Q: What does the starting design look like on its target, the DUF1858 domain-containing protein from an Elusimicrobiota bacterium?

The target sequence is MEEKIINPDWTLFEILEKYPQAENVLYSLGFAGVKNPVMKNTHARIMTLRKGCSHLGIEEKKVKEELEKAGFKISF

The 75-residue starting minibinder is SNMLKNKLIDEAKEHLKKLIEKTKKHHDEEIKKAAEIVLKMLETEREKISEEEAKDYLAAIDFLESEFEERKAAQ

The predicted pose of the binder on its target:
Amino acid sequence: MEEKIINPDWTLFEILEKYPQAENVLYSLGFAGVKNPVMKNTHARIMTLRKGCSHLGIEEKKVKEELEKAGFKISF
Amino acid sequence: SNMLKNKLIDEAKEHLKKLIEKTKKHHDEEIKKAAEIVLKMLETEREKISEEEAKDYLAAIDFLESEFEERKAAQ
């Protein structure tokens, strides 16, 4: 059994490259750019999950809760 | 083909080329790599890029330019 660990200081691009199944969870949390082809190649390549939470006003607690429900492990 | 789309793509490429030169001068490898990837995509995918996507690319390039300027000021 393999733990699916997400580092919040990875870029959104890196997270989705390693764990494509996180896309829908991140989208539902408010990271709309994860499904936009243009933003995948720009914003997502530069923005870390931690910085994205700050920029978009998305609570880290909520992100942790929803990612853990989906089977990931994350520590901010 | 759509004249407006091609004008927007050409504009985006010029912004990226200038950004790449600035990133070389200020040693920002992360933004340089992102800009180079996007430039290559615009060159290879021109026929597949819609007018709306071309506008989105311009806005995203503005984001990269703003991020670069922020990083430069923090050096």

A: Its second and third helices meet a mostly helical patch. On helix 2, Ile31 lies against target Ile46, Ile37 against target Arg45, and Val38 and Met41 against target Asn41. On helix 3, Asp56 and Tyr57 cover the target's own Val38, while Ala60, Phe63 and Leu64 together cover target Thr42, His43, Ile46 and Met47. Binder Glu67 touches target Ile46 and forms a salt bridge with target Lys51. All structures and binding effects here are computed, not measured.

Q: In the first round, does alanine 34 to valine improve recognition of the target?

A: Yes, predicted recognition improves. Alanine on helix 2 only grazes target Ile46, whereas valine rests against target Arg45, probably helped by its added bulk. Binder Glu30 and Glu53 also gain contact with target Ile46 and Val38, respectively. This becomes the incumbent, the best design so far and the base for further mutations.

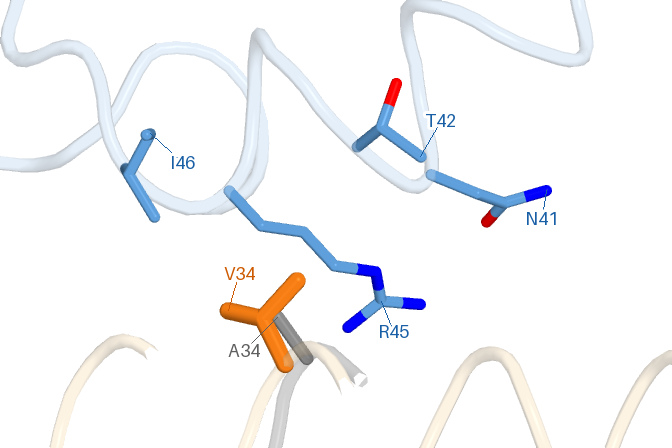
Alanine 34 to valine, with the old side chain gray, the new one orange, and target Asn41, Thr42, Arg45 and Ile46 blue. Only one of the repeated predictions is pictured each time, with dashes for its possible hydrogen bonds; the text follows the consensus of the predictions, so the two can differ.

Q: Is alanine 60 to aspartate, with glutamate 67 to leucine, favourable or unfavourable for binding?

A: Strongly unfavourable, as modelled. The original residues touch target Thr42 and Ile46, but the variant cannot be placed reliably. Burying a charge at position 60 may be costly, though neither mutation is isolated.

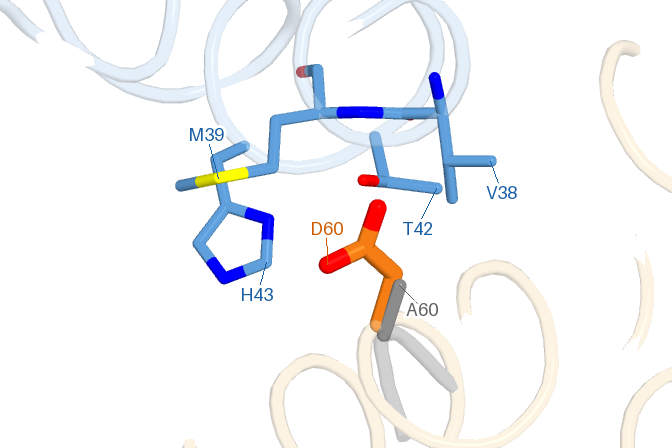
Alanine 60 to aspartate, overlaid on the earlier pose near target Thr42 and His43.

Q: Does leucine 64 to aspartate, with glutamate 67 to arginine, favour binding or disfavour it?

A: The pair is predicted to disfavour it heavily. The pose changes: Asp64 hydrogen-bonds to target His43, where leucine skims target Thr42 and Ile46, and Arg67 stays on Ile46. One hydrogen bond apparently cannot offset a lost hydrophobic side chain and a reversed charge.

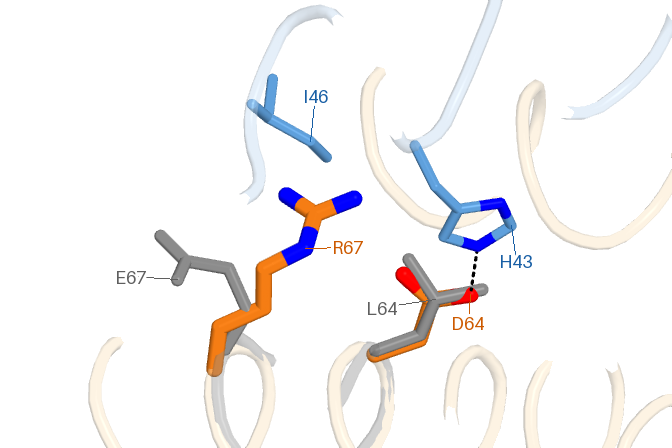
Leucine 64 to aspartate and glutamate 67 to arginine by target His43 and Ile46, with the old binder overlaid on the new pose.

Q: Do glutamate 30 to valine and glutamate 53 to phenylalanine improve recognition?

A: No, predicted recognition worsens sharply. The glutamates lean on target Ile46 and Val38, while their replacements only brush target Ile46 and Asn36. The binder shifts, and helix 2 loses contacts with target Arg45 and Asn41.

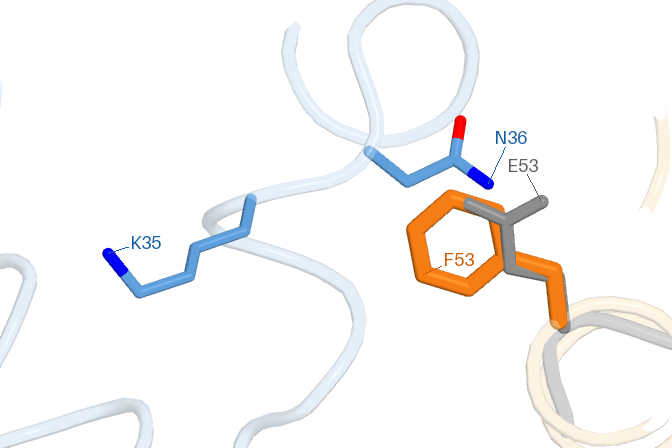
Glutamate 53 to phenylalanine near target Lys35 and Asn36, with the old binder overlaid on the new pose.

Q: Is alanine 12 to glycine favourable or unfavourable?

A: Neither; the prediction looks neutral. This helix 1 position has no lasting target contact either way, although binder Glu53 lets go of target Val38. The incumbent stays.

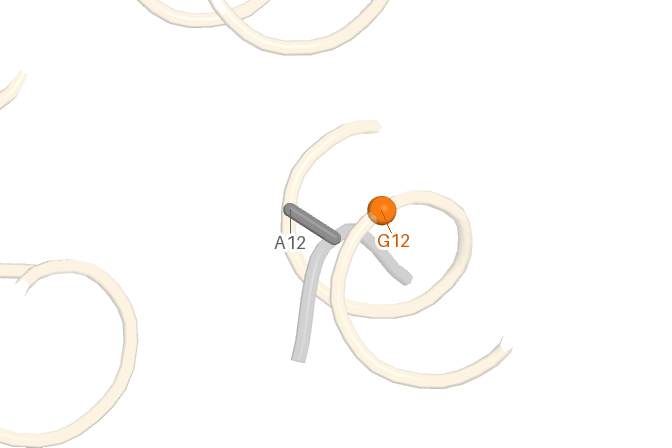
Alanine 12 to glycine, with no target residue close enough to show.

Q: Does glutamate 53 to phenylalanine favour binding when paired with glutamate 67 to glutamine?

A: It disfavours computed binding. Phe53 keeps target Val38 and adds target Pro37, and Gln67 still meets target Ile46, so the contacts do not explain the decline.

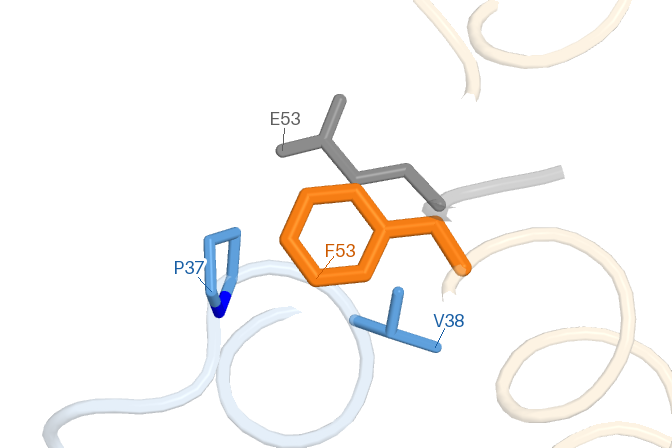
Glutamate 53 to phenylalanine beside target Pro37 and Val38.

Q: Does glutamate 30 to tyrosine improve recognition?

A: No, modelled recognition worsens. Both side chains touch target Ile46, but helix 2 slides from target Arg45 and Asn41 toward target Thr42 and Val38, perhaps to accommodate the ring.

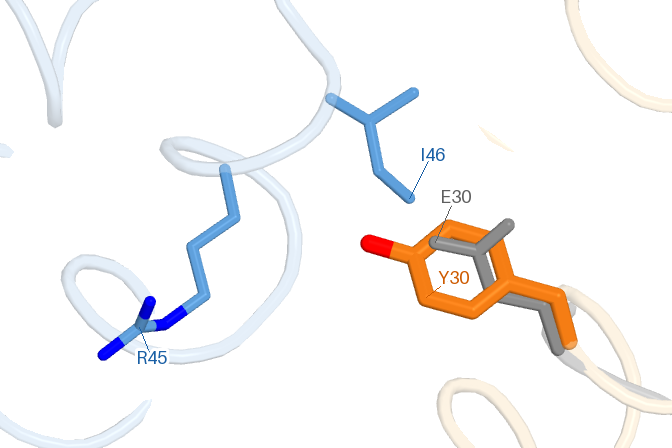
Glutamate 30 to tyrosine near target Arg45 and Ile46, with the old binder overlaid on the new pose.

Q: Is aspartate 56 to glycine, with arginine 71 to proline, favourable or unfavourable?

A: Very unfavourable in the prediction. Asp56 sits against target Val38 and Arg71 grazes target Ile46, but no trustworthy arrangement emerges for the variant. Glycine and proline both tend to destabilise helices, so helix 3 may suffer.

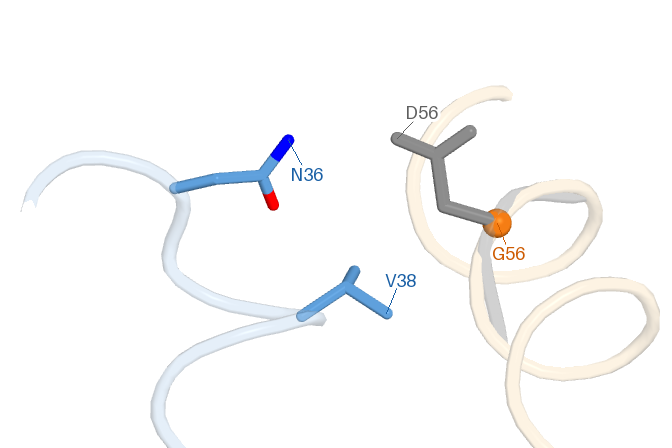
Aspartate 56 to glycine near target Asn36 and Val38.

Q: Do tyrosine 57 to threonine and phenylalanine 63 to tyrosine favour binding or disfavour it?

A: They are expected to disfavour it greatly. Tyr57 covers target Val38 and hydrogen-bonds to target Asn41, while Phe63 lies on target His43 and Ile46. The variant's placement is uncertain. Threonine may be too short, or the added hydroxyl at 63 poorly accommodated.

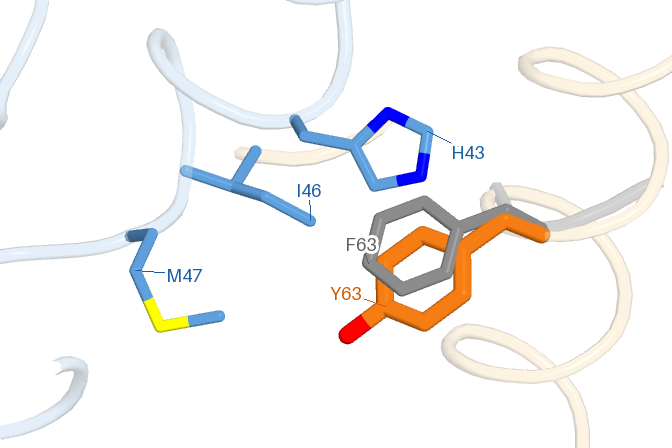
Phenylalanine 63 to tyrosine, overlaid on the earlier pose near target His43, Ile46 and Met47.

Q: Do valine 34 to phenylalanine and glutamate 45 to glutamine improve recognition?

A: Yes, predicted recognition improves, and both enter the incumbent. Phe34 keeps target Arg45 and adds target Thr42. The pose shifts, bringing binder Ile37, Met41 and Asp56 onto target Thr42, Val38 and Met39, respectively. Binder position 45 makes no stable contact before or after, so the broad ring is a plausible cause, but this round cannot separate the two.

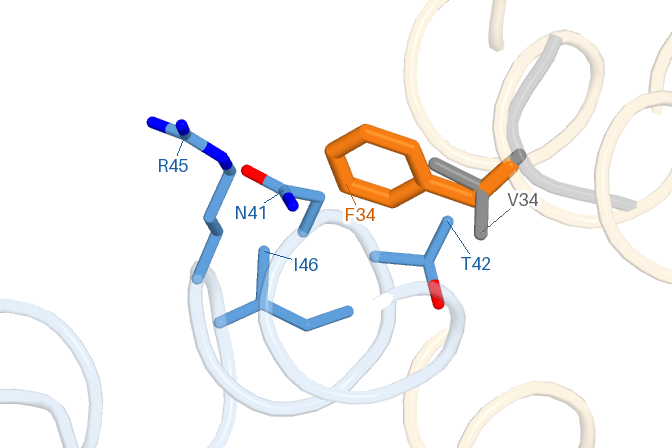
Valine 34 to phenylalanine near target Thr42 and Arg45, with the old binder overlaid on the new pose.

Q: Is methionine 41 to alanine, with glutamate 52 to glutamine, favourable or unfavourable?

A: Favourable, as computed, and both are carried forward. Ala41 still touches target Val38, position 52 remains without steady contact, and binder Glu70 loses a salt bridge to target Lys51. A smaller side chain or less negative charge might help; the contacts leave the reason open.

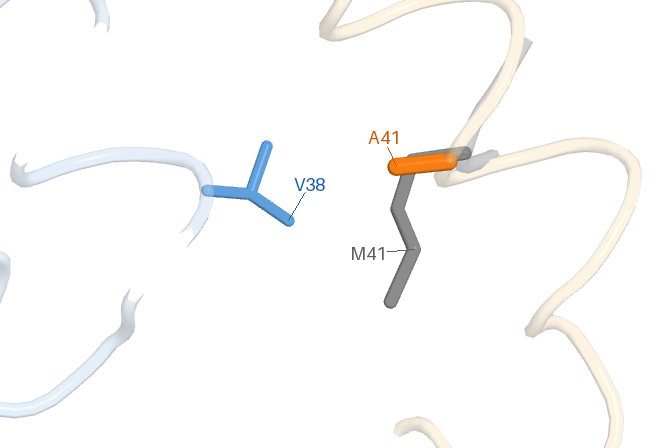
Methionine 41 to alanine beside target Val38.

Q: Does glutamate 67 to lysine favour binding or disfavour it?

A: It disfavours predicted binding. Lysine keeps the contact with target Ile46 but forfeits the salt bridge to target Lys51, which it probably repels. Binder Glu70 takes over that bridge, apparently without making up the loss.

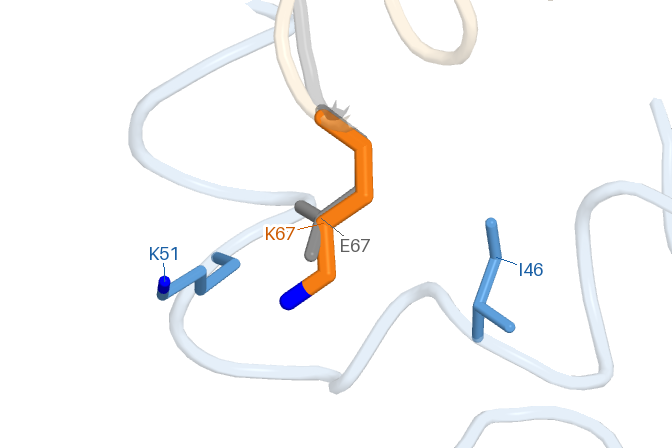
Glutamate 67 to lysine beside target Ile46 and Lys51.

Q: Does aspartate 56 to tyrosine improve recognition?

A: No, computed recognition worsens. Both side chains meet target Ala32 and Met39, so the ring finds no new partner. Binder Asp62 and Glu70 gain contacts with target His55 and Lys51, leaving the decline unexplained.

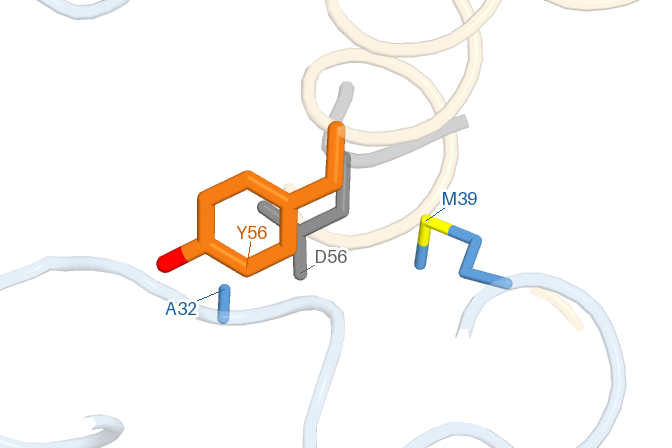
Aspartate 56 to tyrosine beside target Ala32 and Met39.

Q: Is glutamate 53 to methionine, with phenylalanine 63 to leucine, favourable or unfavourable?

A: Markedly unfavourable, as modelled. Leu63 keeps target His43 and His55 and reaches target Leu56, but gives up target Ile46 and Met47, a hydrophobic surface that may need the wider ring. Met53 also loses glutamate's faint contact with target Asn36 and Met39, so either mutation could contribute.

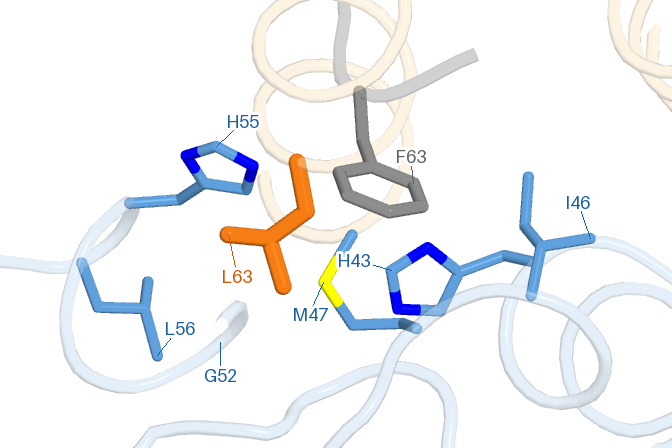
Phenylalanine 63 to leucine among target His43, Ile46, Met47, His55 and Leu56.

Q: Do phenylalanine 34 to histidine and tyrosine 57 to isoleucine favour binding or disfavour it?

A: They strongly disfavour it in the prediction. His34 retains target Thr42 and Arg45 and adds target Ile46. Ile57 keeps target Met39 but loses target Val38 and tyrosine's hydrogen bond, which in the incumbent goes to target Asn36. Those losses may matter, as may histidine's greater polarity.

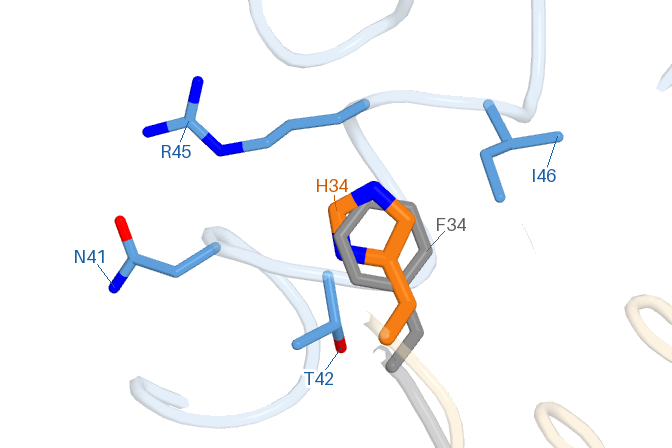
Phenylalanine 34 to histidine near target Thr42, Arg45 and Ile46.

Q: Do lysine 13 to isoleucine and alanine 59 to lysine improve recognition?

A: No; predicted recognition is essentially unaffected, and the incumbent stands. Position 13 on helix 1 stays out of the interface. Ala59 grazes target His55, whereas Lys59 lies against target Leu56, with no evident net benefit.

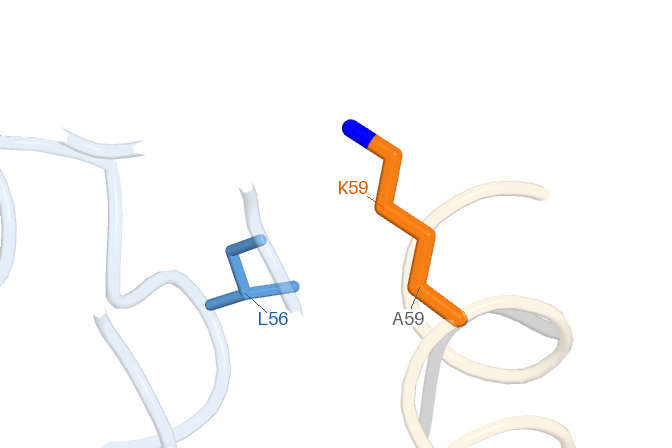
Alanine 59 to lysine beside target Leu56.

Q: Which design comes out best overall?

A: The one combining alanine 34 to phenylalanine, methionine 41 to alanine, glutamate 45 to glutamine and glutamate 52 to glutamine. It is predicted to bind far better than the start, with a confidently modelled interface.

Its sequence is SNMLKNKLIDEAKEHLKKLIEKTKKHHDEEIKKFAEIVLKALETQREKISEQEAKDYLAAIDFLESEFEERKAAQ

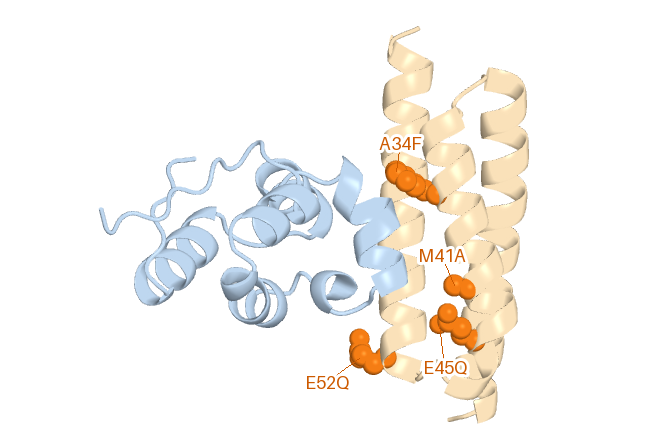
The final complex, with the target pale blue, the binder pale orange, and side chains that differ from the start as orange spheres.

Q: What does this target want from a binder?

A: On helix 2, the predictions favour a sizeable hydrophobic residue at 34, with phenylalanine spanning target Thr42 and Arg45. Binder Ile37 and Val38 add nonpolar cover on Thr42, and alanine at 41 suffices against target Val38.

On helix 3, they favour keeping two aromatics: Tyr57, reaching target Asn36, Val38 and Met39, and Phe63, spanning target His43, Ile46, Met47 and His55. Small Ala60 and hydrophobic Leu64 sit against target His43. Acidic residues complete the interface, with Asp56 on target Ala32 and Met39, Asp62 hydrogen-bonded to target His55, and Glu67 paired with target Lys51.

The predictions argue against lysine at 67 and tyrosine at 30 or 56. Less certainly, since these mutations come in pairs, they also discourage replacing the interface aromatics, putting aspartate at 60 or 64, making 53 hydrophobic, or adding glycine or proline to helix 3.